The target was phosphopantetheine adenylyltransferase from Archaea.

Target sequence: MARFERVVVAGTFNCIHQGHLKLLRTALEAGEKVVLGLTSDGFARRIKGTAKPYAERKRELEVVIGDEMKRCEIVEIHDEIGIAGEEKELQAIVVSTETEPNARKVNGARKRKGLTALEVIVIPLVNDVEGRKLSCRRLAKKSGGA

Starting minibinder sequence: DKFEEEAFEIAKNMPPDTLMSYIFFRMDEVIELKKNGSDKETYRNALQFLKRLITLLIKKLEKEKKEDN

Backbone model:
């Protein structure tokens, strides 16, 4: 039985890697239902520089998650607060140590709206065996890049 | 089927460490299906997909060994 009824996790998911999988596993274990905040193309470009089209990122996420999508909902977000600052039924947010400051912004917005603060679940950053931060460019080289 | 083949194509491009993490991710799905009493066909299909991912990882590790010569 999950600890929460509804949890939220957010990201661009441009190239799914170990860190993304850990975020998703954590959210799915913590919540009966998971809201996945997926960045719009405009927002993704602002924070990442480049990103695949939203529809492609959404499809890849759905496909990777598989059957567990039955208890997930993908919602487009346009800033770091997104749906997490608005939906009163949400109980927890899953972030990495890198994105933990966003949880504080979310709870600030919720407080201003009279909503209950989300429990913040923080997972550590996932690095490769050499201690470097994971990225799409490195993963492409490792897989033999086409 | 169609979704499974698309998921498999994505997995083919994962480096071994990412693919191992994905295997664990799909194992959690199998555990959840068992706990929820899902029908036998859905459970068996999830197990068969997991088997495909494990086979893929084995092949990637064999290829990585050759490249490390």
């Amino acid at each position: 039985m999950a600890r929460f009824e509804r949890v939220v996790v957010a990201g661009t998911f441009n190239c799914i890697h170990q860190g993304h999988l850990k975020l998703l596993r954590t959210a799915l274990e913590a919540g009966e239902k998971v809201v996945l905040g997926l960045t719009s193309d405009g927002f993704a470009r602002r924070i990442k520089g480049t990103a695949k089209p939203y529809a492609e990122r959404k499809r890849e996420l759905e496909v990777v998650i598989g059957d567990e999508m039955k208890r997930c909902e993908i919602v487009e977000i346009h800033d770091e607060i997104g749906i997490a600052g608005e939906e009163k039924e949400l109980q927890a947010i899953v972030v990495s140590t890198e994105t933990e400051p966003n949880a504080r912004k979310v709870n600030g917005a919720r407080k201003r709206k009279g909503l209950t603060a989300l429990e913040v679940i923080v997972i550590p950053l996932v690095n490769d065996v050499e201690g470097r931060k994971l990225s799409c460019r490195r993963l492409a080289k490792k897989s033999g890049g086409a | 089927d169609k979704f499974e083949e698309e998921a498999f194509e994505i997995a083919k491009n994962m480096p071994p460490d990412t693919l191992m993490s994905y295997i664990f991710f799909r194992m959690d799905e199998v555990i959840e299906l068992k706990k929820n009493g899902s029908d036998k066909e859905t459970y068996r299909n999830a197990l068969q997909f997991l088997k495909r991912l494990i086979t893929l990882l084995i092949k990637k590790l064999e290829k990585e060994k050759k490249e490390d010569n």

All structures and binding effects described here were computed and would need to be confirmed by experiment.

## Mutant 1: D17N

D17N left predicted binding essentially unchanged. Asp17, in binder helix 2, only grazed target Gln18 and Val129, and Asn17 kept just the marginal contact with Gln18. The charge appeared to matter little, and the starting sequence remained the working design.

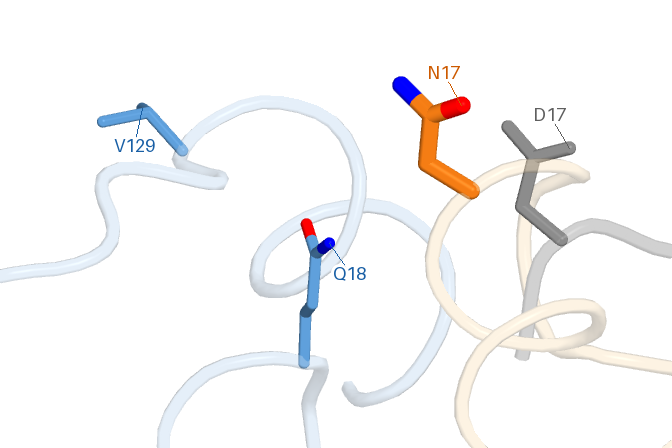
D17N is shown with the old side chain in gray, the new one in orange, and target Gln18 and Val129 in blue. Dashes in these pictures mark polar contacts in a single prediction; the text goes by what most predictions agree on, which may be fewer bonds.

## Mutant 2: A7V

Predicted binding was greatly reduced by A7V, which was discarded. Both side chains packed against target Val63 from helix 1, but with valine, binder Arg26 lost its hydrogen bond to the target Val64 backbone and binder Glu29 stopped packing against target Asp67. The bulkier, branched valine probably fitted poorly where the chains came close together.

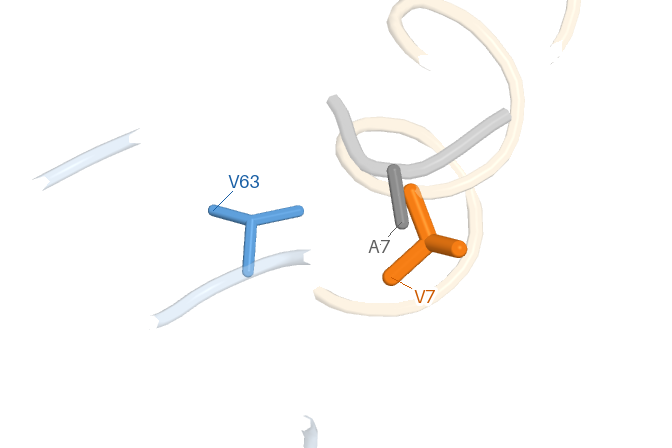
A7V is shown beside target Val63.

## Mutant 3: F24K

F24K improved predicted binding and entered the working design. Phe24, in helix 2, had only brushed target Arg25, and Lys24 made no persistent contact. Nearby, however, binder Phe25 gained a backbone hydrogen bond to that arginine, and binder Asp28 began packing against it. The benefit may therefore have been indirect.

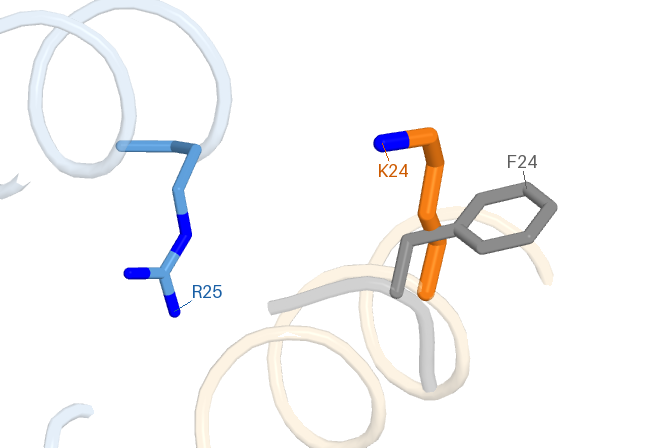
F24K is shown with target Arg25.

## Mutant 4: K12E

With K12E, predicted binding stayed about the same, and the substitution was not kept. Lys12, in helix 1, had scarcely reached target Ser143, while Glu12 had no stable partner. Binder Pro15 also lost its packing against target Leu139, apparently at little cost.

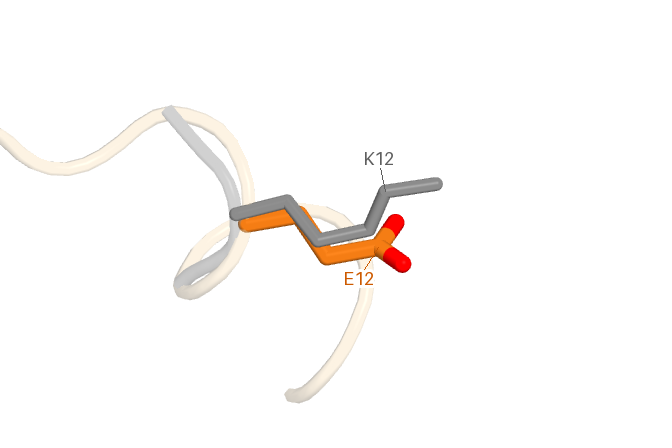
K12E is shown with no target residue near enough to draw.

## Mutant 5: P15N

P15N made no appreciable difference to predicted binding and was set aside. Pro15, in the loop after helix 1, rested against target Leu139, which Asn15 only skimmed. This again suggested that the loop contact contributed little.

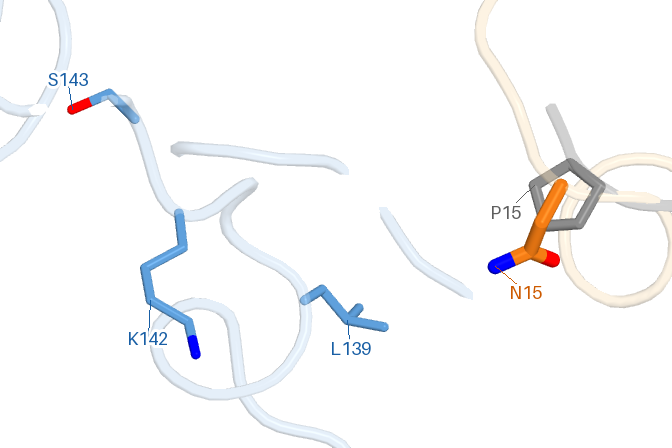
P15N is shown with target Leu139, Lys142 and Ser143.

## Mutant 6: M14W/F25L

M14W/F25L sharply reduced predicted binding and was rejected. In the loop, Met14 had grazed target Ser143, whereas Trp14 packed against target Leu21 and Val64 and hydrogen-bonded to the Ile16 backbone. In helix 2, Phe25 had covered target Leu21, Leu24, Arg25, Leu28 and Ile65, but the smaller Leu25 made only glancing contacts. The binder also shifted on the target. Loss of aromatic packing, intrusion of the tryptophan, or both could have been responsible.

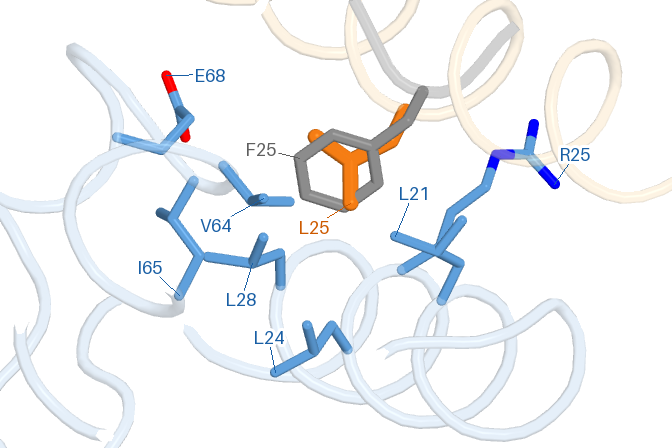
F25L is shown among target residues including Leu21, Leu24, Arg25, Leu28 and Ile65.

## Mutant 7: R26P/L33A

Predicted binding was severely reduced for R26P/L33A, and neither substitution was retained. Arg26 had hydrogen-bonded to the target Val64 backbone, and Leu33 had lightly touched target Asp67. The mutant could not be placed reliably on the target, so its contacts were unknown. Proline lacks a backbone amide hydrogen and may have disrupted helix 2, although its effect was not separated from that of L33A.

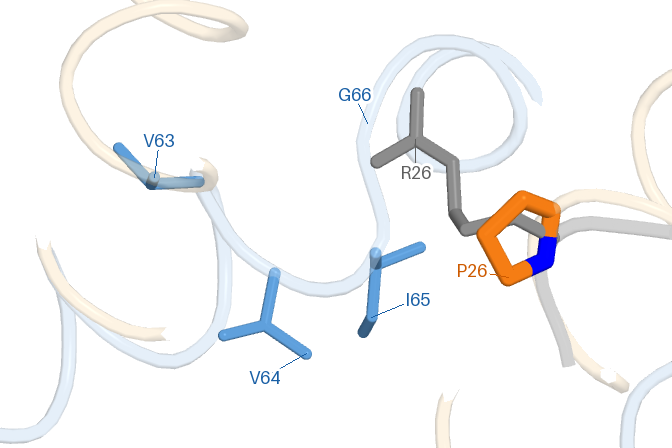
R26P is overlaid on the working design's pose beside target Val63, Val64, Ile65 and Gly66.

## Mutant 8: A7G/P16S

A7G/P16S left predicted binding about level and was not adopted. Gly7 kept only a trace of alanine's contact with target Val63, and Ser16 lost proline's faint contact with target Lys142. The hydrogen bond from binder Arg26 to target Val64 also disappeared, making crowding a likelier explanation for the A7V result than loss of that bond.

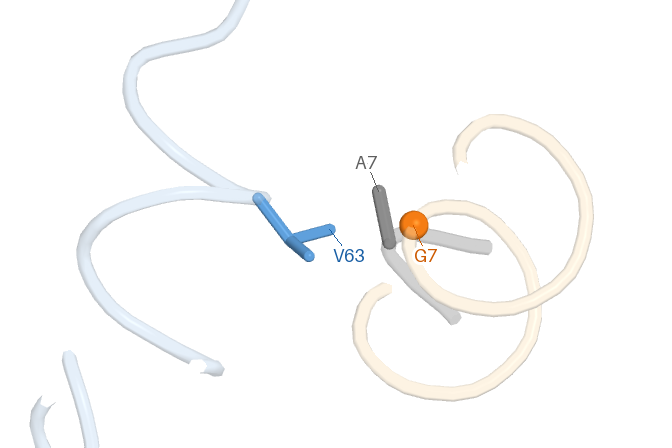
A7G is shown next to target Val63.

## Mutant 9: I10P/Y22F

The I10P/Y22F pair reduced predicted binding and was dropped. Ile10 had packed against target Glu60 and Val64, whereas Pro10 lay against Val63. Phe22 preserved tyrosine's packing against target Leu21 and Val64 but lacked the hydroxyl needed to hydrogen-bond to the Val64 backbone. Either that loss or the proline in helix 1 could have accounted for the result.

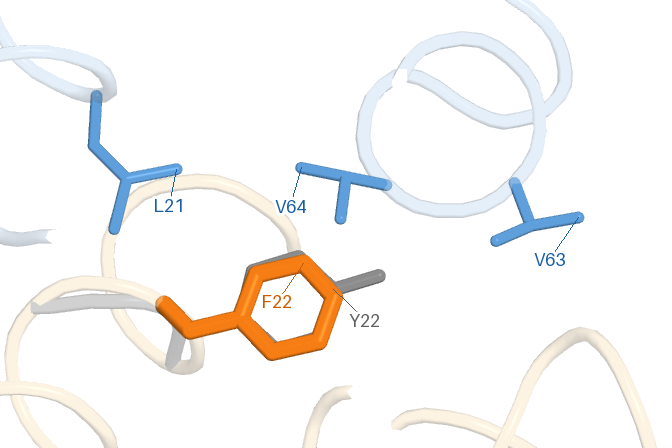
Y22F is shown with target Leu21, Val63 and Val64.

## Mutant 10: F3M/S21E

Predicted binding improved with F3M/S21E, and both substitutions joined F24K in the working design. Ser21, in helix 2, had packed against target Gln18. The longer Glu21 also reached target Leu21 and Lys22 and formed a salt bridge with Arg25, while binder Thr18 gained a hydrogen bond to the target Gln18 backbone. In helix 1, Met3 retained phenylalanine's contact with target Val63 but not with Arg59. An acid beside two basic target residues offered a plausible explanation, but neither substitution was tested alone.

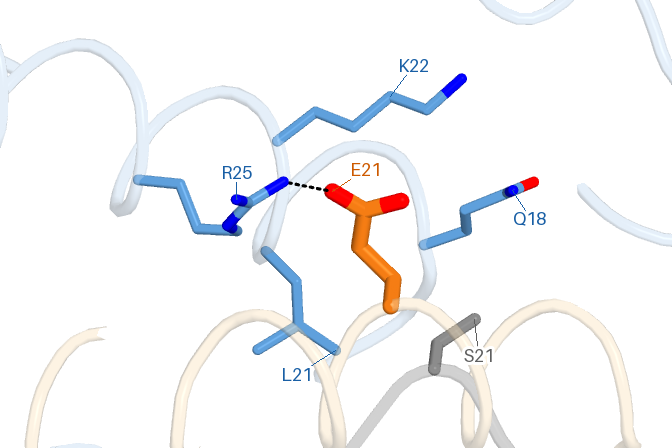
S21E is shown with target Gln18, Leu21, Lys22 and Arg25.

## Mutant 11: F25Y

F25Y reduced predicted binding, so Phe25 was kept. Tyrosine still packed against target Arg25, Leu28 and Ile65 and added a hydrogen bond to the Ile65 backbone, but it lost the packing against Leu24. The new bond probably did not repay the cost of placing a hydroxyl in this largely nonpolar patch.

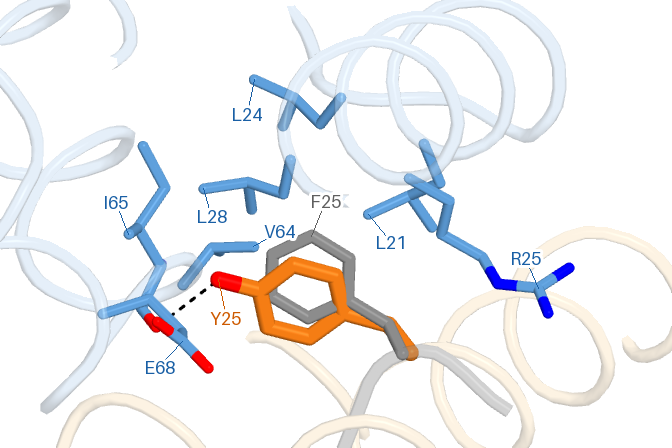
F25Y is shown among target residues including Leu24, Arg25, Leu28 and Ile65.

## Mutant 12: E6L

Predicted binding was reduced by E6L, which was not carried forward. Glu6, in helix 1, had formed a salt bridge with target Arg59 and packed against Val63. Leucine preserved only the packing, which implied that the charge pair was useful.

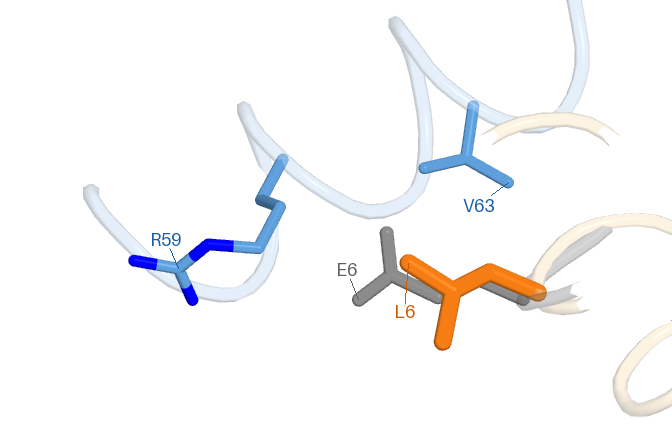
E6L is shown with target Arg59 and Val63.

## Mutant 13: E29H

E29H improved predicted binding and was added to the working design. Binder Glu29, in helix 2, had hydrogen-bonded to the target Asp67 backbone, but its negative charge lay close to that of the aspartate. His29 maintained packing against target Asp67 and Glu68 and hydrogen-bonded to Glu68 instead. Relief of repulsion and the new bond probably both helped, even though binder Arg26 lost its hydrogen bond to target Val64.

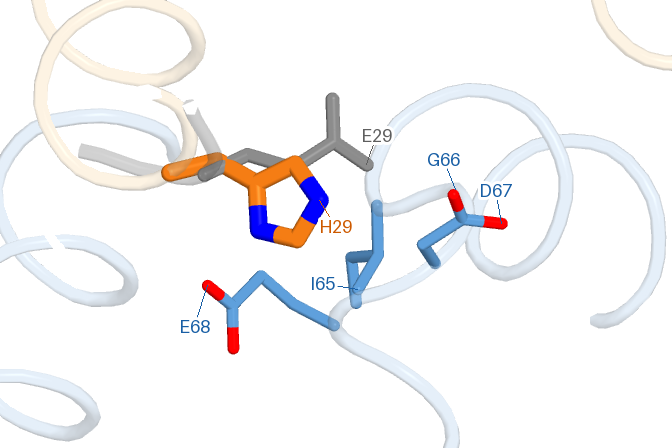
E29H is shown with target Ile65, Gly66, Asp67 and Glu68.

## Mutant 14: E32Y

After E32Y, predicted binding was effectively unchanged, and the working design stood. Binder Glu32, in helix 2, had made slight contact with target Glu68. Tyr32 hydrogen-bonded to the target's own Glu32 and packed against target Arg71, while binder Arg26 and His29 also gained hydrogen bonds. The contacts did not explain the absence of a benefit.

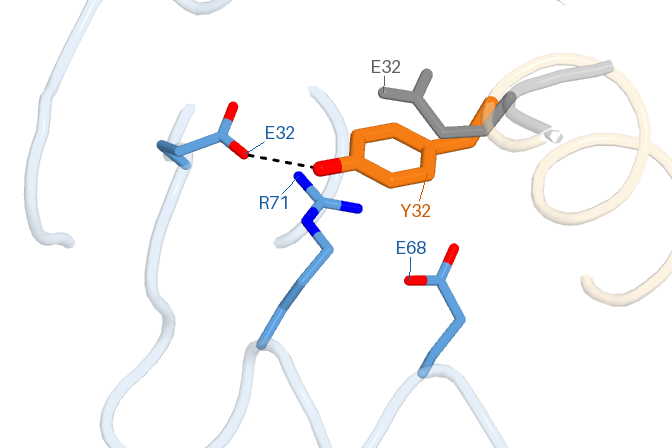
Binder substitution E32Y is shown with target Glu32, Glu68 and Arg71.

## Mutant 15: N13T/T18S

N13T/T18S had little effect on predicted binding and was not retained. Like threonine, Ser18 packed against target His17 and Gln18 and hydrogen-bonded to the Gln18 backbone, suggesting that the methyl group was dispensable. In helix 1, Thr13 lost asparagine's packing against target Leu139, which binder Pro15 contacted instead.

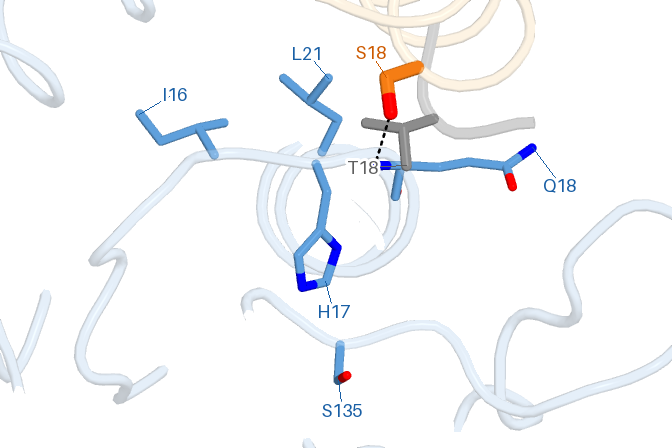
T18S is shown with target Ile16, His17, Gln18, Leu21 and Ser135.

## Mutant 16: N13T

N13T alone left predicted binding roughly unchanged, and Asn13 stayed. Packing against target Leu139 dwindled to a marginal contact with threonine, consistent with a minor role for this part of the interface.

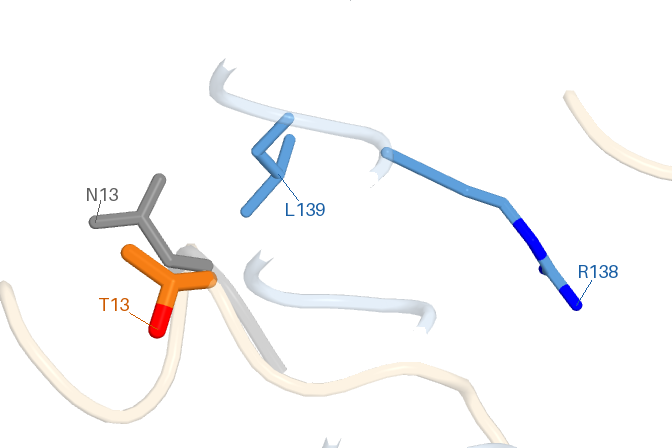
N13T is shown with target Arg138 and Leu139.

## Final design and target preferences

The best design carried F3M/S21E/F24K/E29H. Its predicted binding was greatly improved over the start, and its interface was modelled with confidence.

Final sequence: DKMEEEAFEIAKNMPPDTLMEYIKFRMDHVIELKKNGSDKETYRNALQFLKRLITLLIKKLEKEKKEDN

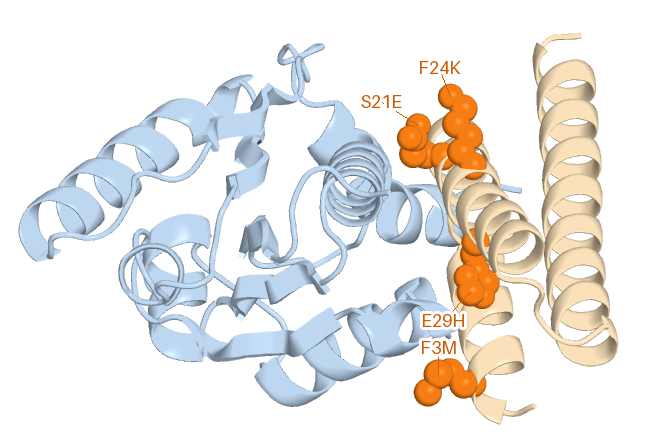
The final complex is shown with the target in pale blue, the binder in pale orange, and side chains that differ from the start as orange spheres.

The predictions favored two binder helices laid over a nonpolar target surface, with complementary polar groups around it. In helix 1, this meant a small residue at position 7 facing target Val63, nonpolar packing from Met3 and Ile10, and an acid at position 6 for target Arg59. In helix 2, the favored design placed Phe25 against target Leu24, Leu28 and Ile65, Tyr22 against target Leu21 and Val64, and a small hydroxyl-bearing residue at position 18 beside target His17 and Gln18. Binder Glu21 and Asp28 paired with target Arg25. Lysine was preferred to phenylalanine at position 24, and histidine to glutamate at position 29, opposite target Asp67 and Glu68.

The substitutions tried at binder positions 12, 13, 15, 16, 17 and 32 made little predicted difference. The predictions argued against added bulk at position 7, a hydroxyl on Phe25 and removal of the acid at position 6. On the less certain evidence of paired substitutions, they also disfavored prolines at helical positions 10 and 26, tryptophan at 14, leucine at 25 and loss of the Tyr22 hydroxyl.